# Shaping a minibinder against an SCP domain

The target is an SCP domain-containing protein from Actinomycetes, and the sequence used here may be just one domain of it. The site in question combines a short strand, a helical stretch and the surrounding loops.

Target sequence: MQPSPTSPPPPAPAGSTSSTARVVQLVNAARAKAGCRPVSVNSALTGAAQAHSADMARNNYFSHTSLDGRTAMQRMRAAGFTGSLMGENIAAGQTTADSVMSAWMKSSGHRANILNCGYRFIGVGHATGGSYGHYWTQDFGG

Starting minibinder, 65 residues: MVELKEGEIPNWLRNNKGRYKKVKIEKEGDGYVFYLYDEDGNEAELLPMKLTDEEKREIERFLRR

Backbone model:
Amino acid sequence: MQPSPTSPPPPAPAGSTSSTARVVQLVNAARAKAGCRPVSVNSALTGAAQAHSADMARNNYFSHTSLDGRTAMQRMRAAGFTGSLMGENIAAGQTTADSVMSAWMKSSGHRANILNCGYRFIGVGHATGGSYGHYWTQDFGG
Amino acid sequence: MVELKEGEIPNWLRNNKGRYKKVKIEKEGDGYVFYLYDEDGNEAELLPMKLTDEEKREIERFLRR
């Protein structure tokens, strides 16, 4: 059996080409400076965050409370997250991961979530559409 | 930066009726950043891409206060 001819390897997972993976990278850089352990990407939180960003873009709204009345914690639970510590940051309008991360770090409430050393997990969502063009959700769990 | 209380928040800025109790506005270059606070104190950050000339004039009047 001949090995396949050279073909490029598949691209690295979403993290190397994805704006959401860049957000995670920037979060962990900030956490390292603050003395916190890095957070790990969690599939339930990622699913909840992406669904929320997509819902906001599709239905043209911007809120931590989704149109069905659920809070961020309820969405994370429904997606399968089982930890007791949960938080959420959202933003709209920023077009790049670096811009949204910079904006979150300038805001004391958003920065407090990012630098909460009790969090162990993160999920990030990004969707385009709606009046603000870009919708970002950052869910934390611990 | 200027802070608007619930009765001062323009209707065109509202996303959900009654959801924002406080808004802070900061000029950033030729645009504006909005920090929106709901009844529970949850913060959201908005960089609006499209504002009418009238909306921009209203924001500028607030910033002059």

Every structure and binding outcome here comes from computation rather than experiment. At each step, a script mutates the baseline, meaning the best design so far. Mutations are always in the binder, and the residues it touches are the target's.

## The binder's fourth strand and a nearby loop

Step 1. What do R19Y, E43Q and E45P do? Binder Arg19 lies in a loop and both glutamates in the fourth strand. The starting design has no reliable placement on the target, so their contacts are unknown.

Result: Predicted binding is reduced, and the starting design stays. The variant cannot be placed reliably either, leaving no structural explanation.

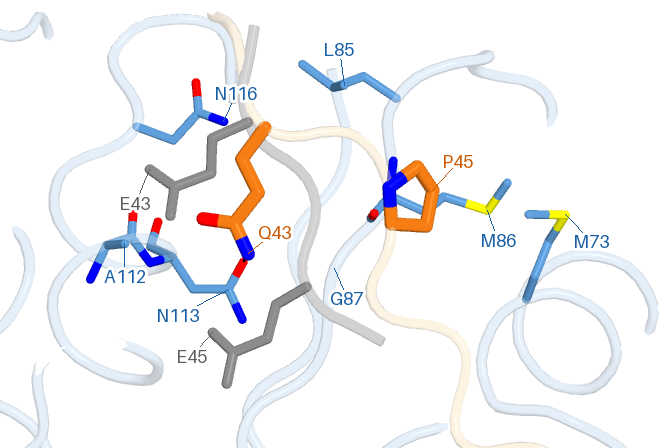
E45P and E43Q near target Met73, Leu85 and Asn113, with the old binder overlaid on the new pose (old side chains gray, new ones orange, target residues blue). The close-ups each come from a single predicted structure, whose polar contacts are dashed; the description keeps to bonds found in a majority of the models.

Step 2. What about G18F in that loop and L47T in the fourth strand? Neither original residue has contacts that can be assigned.

Result: Predicted binding is improved, making this the baseline. The binder now has a defined position, with Phe18 against target Ser63 and Thr65. Thr47 forms a backbone-to-backbone hydrogen bond with target Ala92, as paired strands do, and also hydrogen-bonds to Gln94. Either mutation, or both, could be responsible.

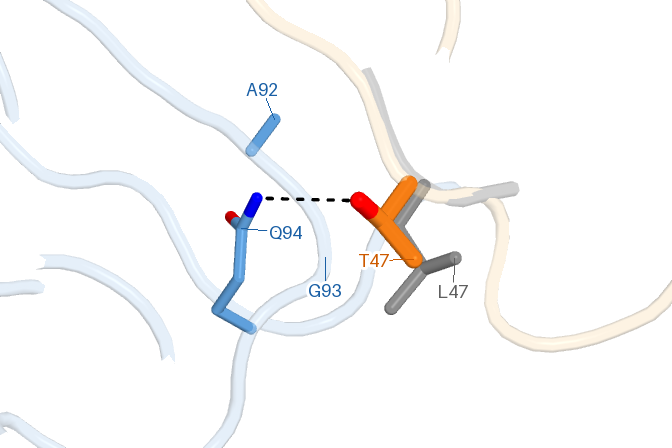
L47T beside target Ala92, Gly93 and Gln94.

Step 3. How does N16L fare? The binder's loop residue Asn16 makes no lasting contact with the target.

Result: The mutation is predicted to diminish binding and is dropped. The binder's placement becomes uncertain. Contacts don't explain this, though asparagine may help shape the loop in this design.

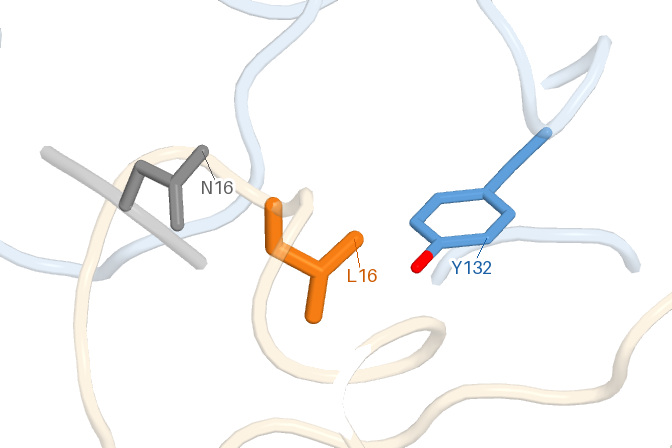
N16L near target Tyr132, with the variant overlaid on the earlier pose.

Step 4. What happens with E45I? Binder Glu45 pairs its backbone with target Ile90 and Ala92, rests against Ala103 and hydrogen-bonds to His110.

Result: E45I is predicted to stabilize the complex and joins the baseline. Ile45 keeps the pairing and nestles among target Ala103, Trp104, Ser107 and His110, although binder Leu46 loses touch with Phe62. A branched hydrocarbon probably suits this partly nonpolar pocket better than a carboxylate, which is costly to remove from water.

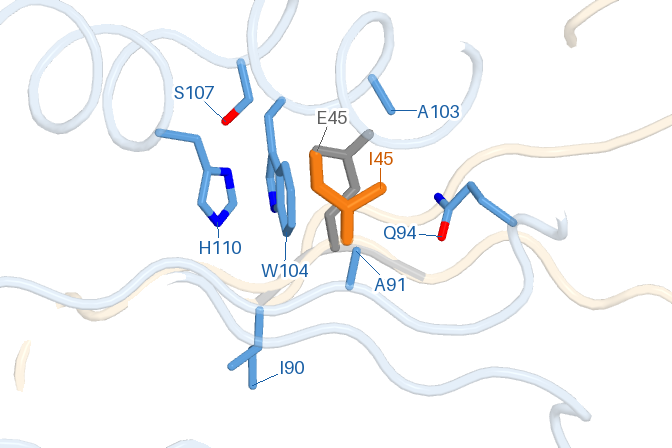
E45I among target Ile90, Ala103, Trp104, Ser107 and His110.

## The target's loop around Ser63

Step 5. How do F18K and Y20F affect the binder's loop? Phe18 leans on target Ser63, while Tyr20 hydrogen-bonds to the backbone of Phe62.

Result: Predicted binding is sharply reduced, so neither is kept. Lys18 only grazes target Ser63 and Thr65, and Phe20 hardly reaches Phe62. Losing the ring at 18 or the hydroxyl at 20 could matter, but this step cannot separate them.

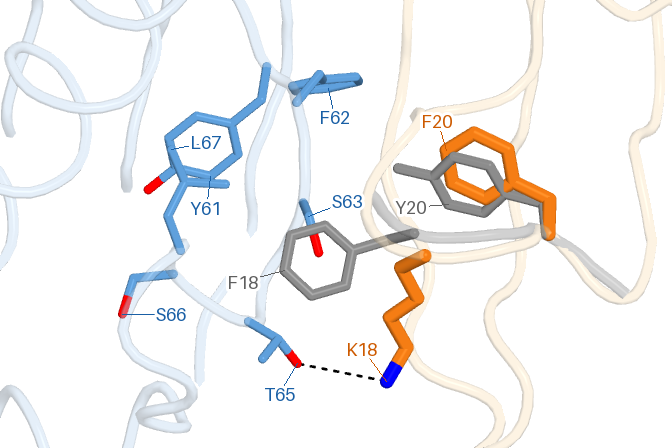
F18K and Y20F beside target Tyr61, Phe62, Ser63 and Thr65.

Step 6. What does N42R change? Asn42, in the binder's fourth strand, sits against target His64.

Result: Predicted binding is essentially unchanged, and Asn42 stays. Arg42 still touches His64 and adds a hydrogen bond to target Thr65, while binder Phe18 reaches Leu67. The new bond may merely replace one with water.

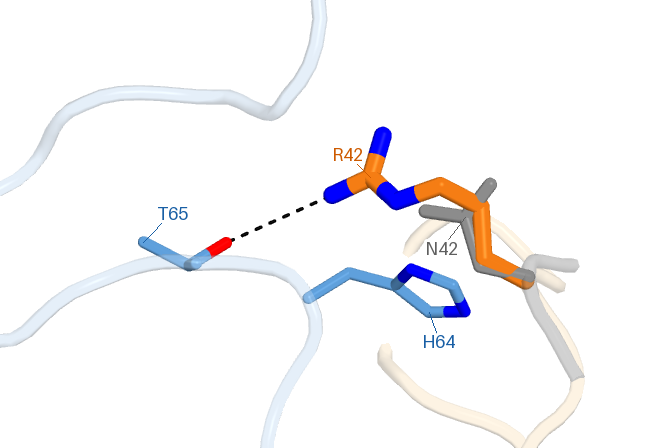
N42R with target His64 and Thr65.

## The strand pairing and its flanks

Step 7. What follows from E28D and I45T? Glu28, in the binder's second strand, forms a salt bridge with target Lys106, and Ile45 occupies the pocket beside Trp104.

Result: The pair is predicted to destabilize the complex greatly and is discarded. The shorter Asp28 loses the salt bridge. Thr45 retains the backbone pairing and hydrogen-bonds to target His110 but gives up the pocket packing. Either loss could outweigh the contact binder Phe18 gains with Leu67.

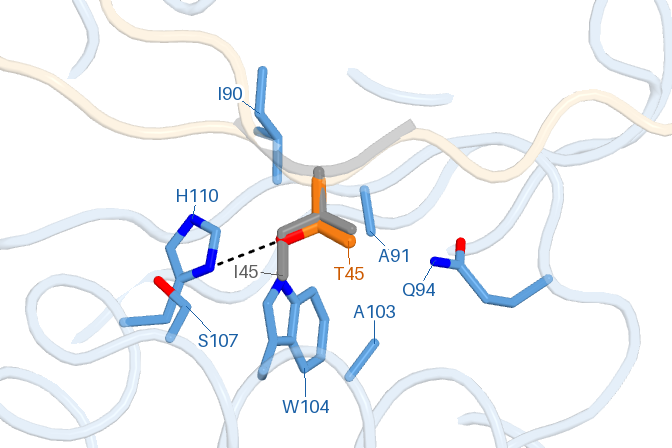
I45T among target Ala103, Trp104, Ser107 and His110.

Step 8. How about L46D with T47N, further along the fourth strand? Leu46 touches target Ala92 and Tyr132, while Thr47 pairs with Ala92 and both packs against and hydrogen-bonds to Gln94.

Result: Predicted binding is much reduced, and the baseline holds. No dependable bound arrangement emerges. A charge beside alanine and an aromatic ring is plausibly unfavorable, and both new residues are less inclined to form strands.

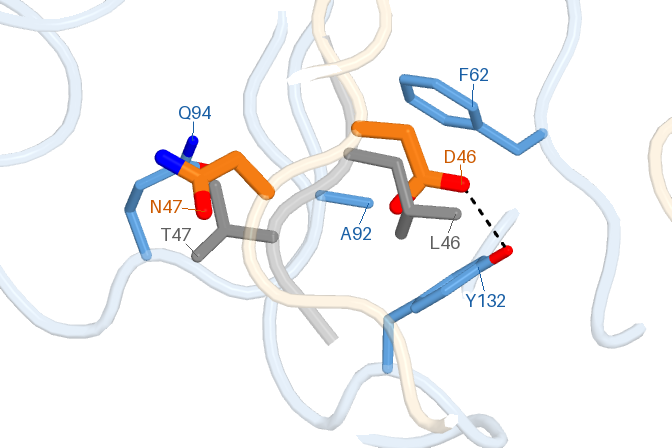
L46D and T47N with target Phe62, Ala92, Gln94 and Tyr132.

Step 9. What do W12F, E39K and M49N do together? Binder Trp12, in the first helix, and Glu39, in a loop, have no persistent target contacts. Loop residue Met49 rests on target Thr95.

Result: The trio is predicted to boost binding and is carried forward. The backbone of Phe12 hydrogen-bonds to target Tyr132, and Asn49 bonds to the backbone of Gly93. Binder Phe18 gains contact with Leu67, while Ile45 loses Ser107. The new hydrogen bonds may help, but no single mutation can take the credit.

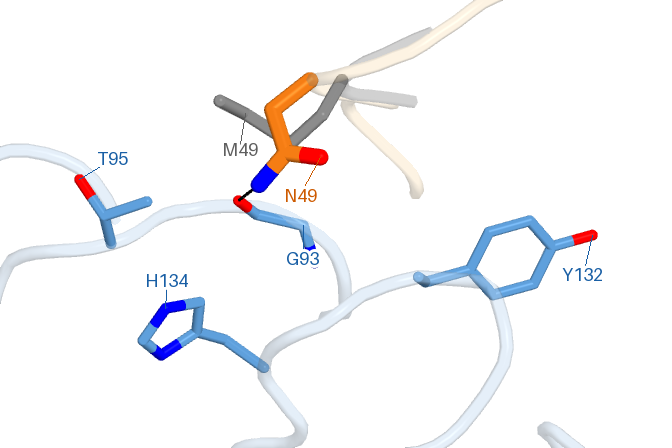
M49N near target Gly93, Thr95, Tyr132 and His134.

## The target's helical stretch around His110

Step 10. What comes of E43F, A44V and I45V in the fourth strand? Glu43 hydrogen-bonds through its backbone to target His64 and His110, bonds to Ser107 and lies against His110. Ala44 touches Phe62 and Ile90, and Ile45 pairs with Ala92 while filling its pocket.

Result: Predicted binding is greatly reduced, and all three are dropped. The binder no longer settles in a clear position. Lost polar bonding at 43, crowding at 44 or an underfilled pocket at 45 could each contribute.

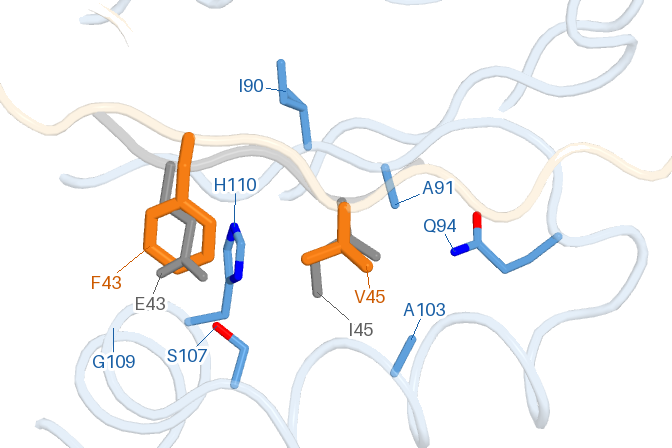
I45V and E43F near target Ala103, Ser107 and His110, with the variant overlaid on the earlier pose.

Step 11. How does the design respond to K17R and E43L? Binder Lys17, in a loop, touches target Leu67, and Glu43 engages His64, Ser107 and His110.

Result: These mutations are predicted to diminish binding severely, so the baseline stands. The variant's placement is unreliable. Leucine cannot make glutamate's side-chain hydrogen bonds, a plausible cause, though Arg17 may share the blame.

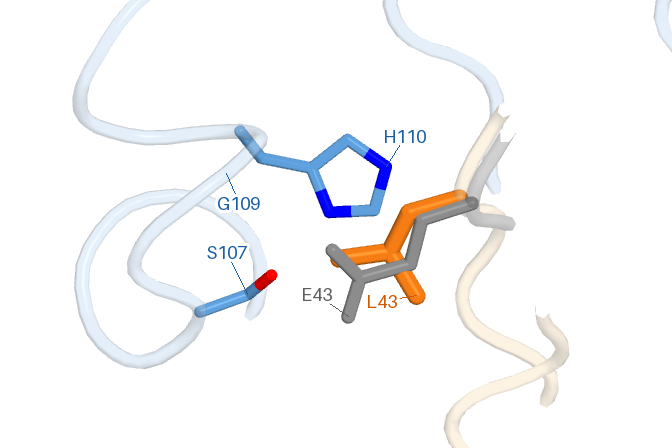
E43L with target Ser107, Gly109 and His110.

Step 12. What about E43Q and T47V, which roughly preserve side-chain shape? Glu43 hydrogen-bonds to target Ser107, and Thr47 to Gln94.

Result: The complex is predicted to be strongly destabilized, and neither is adopted. The backbone hydrogen bonds survive, and binder Asn49 gains one to the backbone of Tyr132. However, Gln43 loses the Ser107 bond and the packing against His110, and Val47 touches Gln94 without bonding to it. Shape alone seems insufficient at one or both positions.

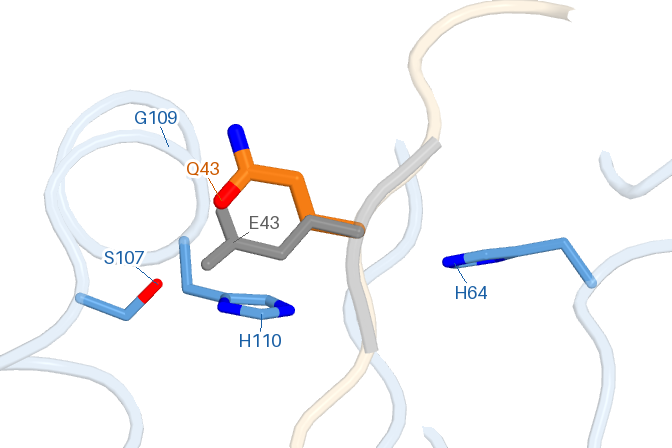
E43Q beside target His64, Ser107, Gly109 and His110.

## The binder's periphery

Step 13. What is the effect of G7Y, in a loop, and G31E, in the third strand? Neither glycine consistently touches the target.

Result: Predicted binding is improved, and both enter the baseline. The new side chains make no lasting target contact either. Binder Asn49 gains a hydrogen bond to the backbone of Tyr132, and Phe18 loses contact with Ser66. These shifts offer no clear explanation, although replacing flexible glycines might steady the fold.

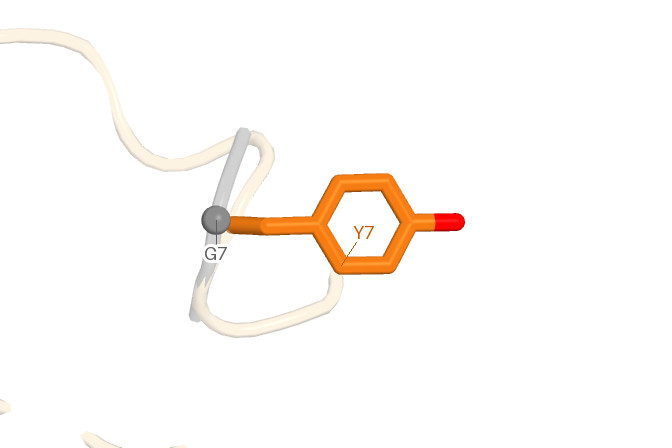
G7Y, with no target residue close enough to show.

Step 14. How does N42R behave on this baseline? Binder Asn42 still lies against target His64.

Result: Predicted binding is again about the same, and the mutation is left out. Arg42 simply takes over the His64 contact, suggesting that either side chain serves.

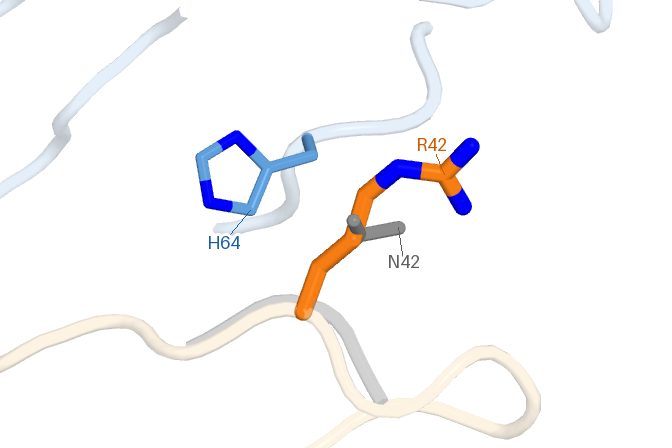
N42R next to target His64.

## The target's aromatic residues Phe62 and Tyr132

Step 15. What does Y20P do to the binder's loop? Tyr20 hydrogen-bonds to the backbone of target Phe62.

Result: Predicted binding is practically unchanged, so Tyr20 remains. Pro20 has no regular target contact, but binder Phe18 now pairs its backbone with Phe62, and Lys17 reaches Tyr61 and Ser63. In exchange, Phe18 leaves Tyr61 and Ser63, and Asn42 leaves His64. Gains and losses appear to cancel.

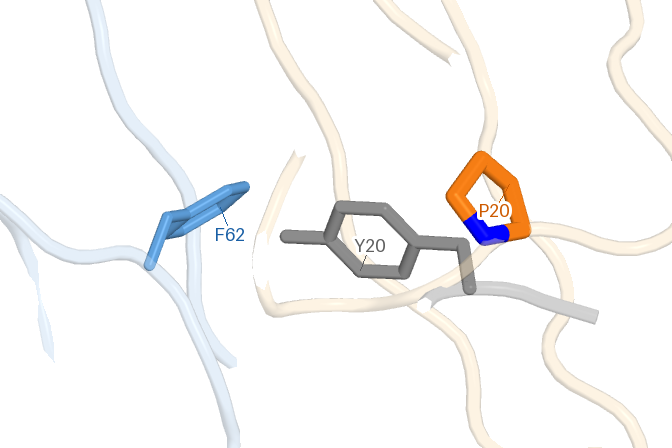
Y20P beside target Phe62.

Step 16. What happens when N16L is paired with D40Y? Binder Asn16 and Asp40 are both loop residues without stable target contacts.

Result: The combination is predicted to diminish binding substantially and is set aside. The binder shifts, with Leu16 against target Phe62 and Tyr40 finding no steady partner. Binder Phe18 loses Tyr61 and Ser63, and Glu43 stops packing against His110. The shift probably costs more than the leucine contact returns.

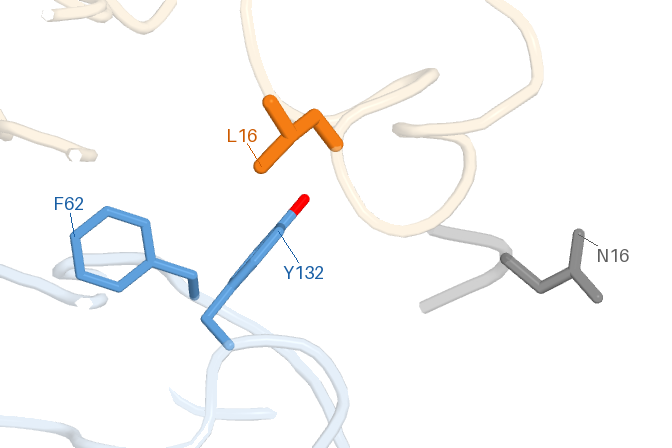
N16L with target Phe62 and Tyr132, the old binder overlaid on the new pose.

Step 17. What happens when N16L is paired with Y20P? Binder Asn16 has no regular partner, and Tyr20 bonds to the backbone of target Phe62.

Result: This pair is predicted to boost binding and becomes the baseline. Leu16 lies against target Tyr132. Pro20 makes no lasting contact, but Lys17 again reaches Tyr61 and Ser63, and Phe18 pairs with Phe62. Phe18 gives up Tyr61, Asn42 leaves His64, and Asn49 loses its Gly93 bond.

Since Y20P alone is neutral, leucine adds something here, although both variants carrying it alongside Tyr20 have reduced predicted binding. Proline may reshape the loop so that leucine can usefully meet the target's aromatic ring.

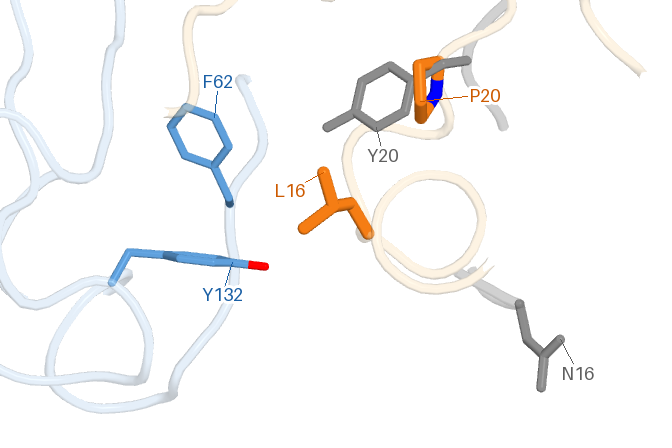
N16L and Y20P with target Phe62 and Tyr132, the old binder overlaid on the new pose.

## Binder Lys17 and the fourth strand

Step 18. How do K17A and I45S fare? Lys17 spans target Tyr61, Ser63 and Leu67, while Ile45 sits against Ala103, Trp104 and His110.

Result: Predicted binding is heavily reduced, and the baseline is retained. Ala17 keeps only Tyr61. Ser45 preserves the strand pairing and hydrogen-bonds to target Gln94 but no longer fills the pocket. New contacts from binder Tyr35 to Ala103, and from the Ala44 backbone to His110, apparently cannot replace the lost packing.

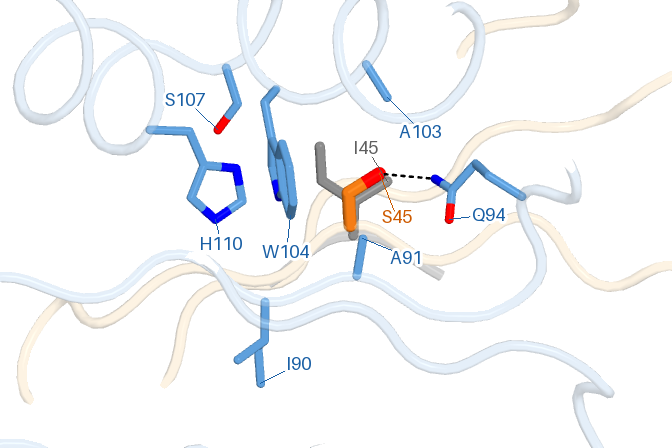
I45S among target Gln94, Ala103, Trp104 and His110.

Step 19. What do K17T and E43L bring? Lys17 touches target Tyr61, Ser63 and Leu67. Glu43 engages His64, Ser107 and His110, and now also hydrogen-bonds to the backbone of Gly109.

Result: The mutations are predicted to destabilize the complex severely and are not kept. The binder cannot be placed with confidence. Losing glutamate's polar contacts is a likely factor, but shortening residue 17 may also count.

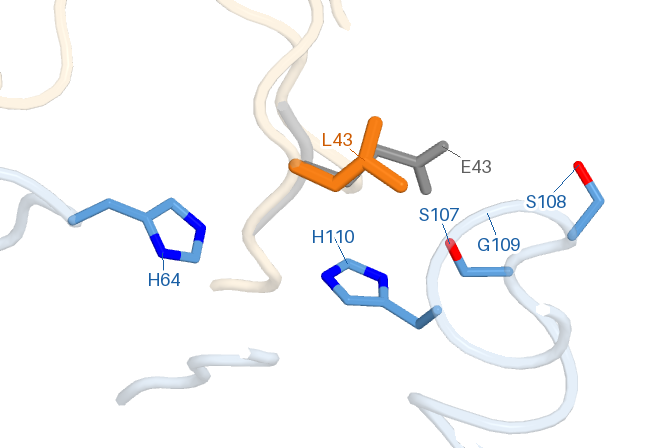
E43L near target His64, Ser107, Gly109 and His110.

## The whole interface

The best design comes from step 17, with predicted binding greatly improved over the start. It carries G7Y, W12F, N16L, G18F, Y20P, G31E, E39K, E45I, L47T and M49N.

Final sequence: MVELKEYEIPNFLRNLKFRPKKVKIEKEGDEYVFYLYDKDGNEAILTPNKLTDEEKREIERFLRR

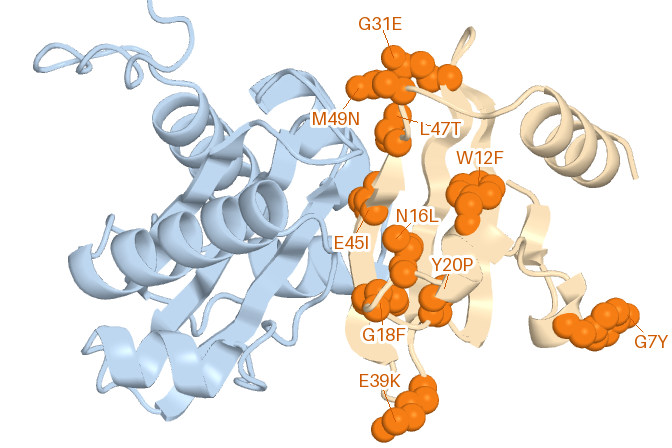
The final complex, with the target pale blue, the binder pale orange and side chains that differ from the start as orange spheres.

The predictions favor a binder strand that pairs with target Ile90 and Ala92 and carries side chains matched to each patch along the way. The clearest preference is isoleucine over glutamate at binder position 45, against target Ala103, Trp104 and His110. Around it, the favored strand has glutamate at 43 for Ser107 and Gly109, a small alanine at 44, a nonpolar leucine at 46, and threonine at 47 to hydrogen-bond to Gln94.

In the binder's loop, the predictions favor a long Lys17 and an aromatic Phe18 near target Ser63, plus Leu16 against Tyr132 when Pro20 accompanies it. Binder Glu26 and Glu28 complement the charge of target Lys106.

They disfavor replacing binder Glu43, even with glutamine, shrinking Ile45, charging position 46 or removing the hydroxyl of Thr47. Each of those warnings rests on combined mutations, but together they suggest that backbone pairing needs the support of both nonpolar packing and well-placed hydrogen bonds.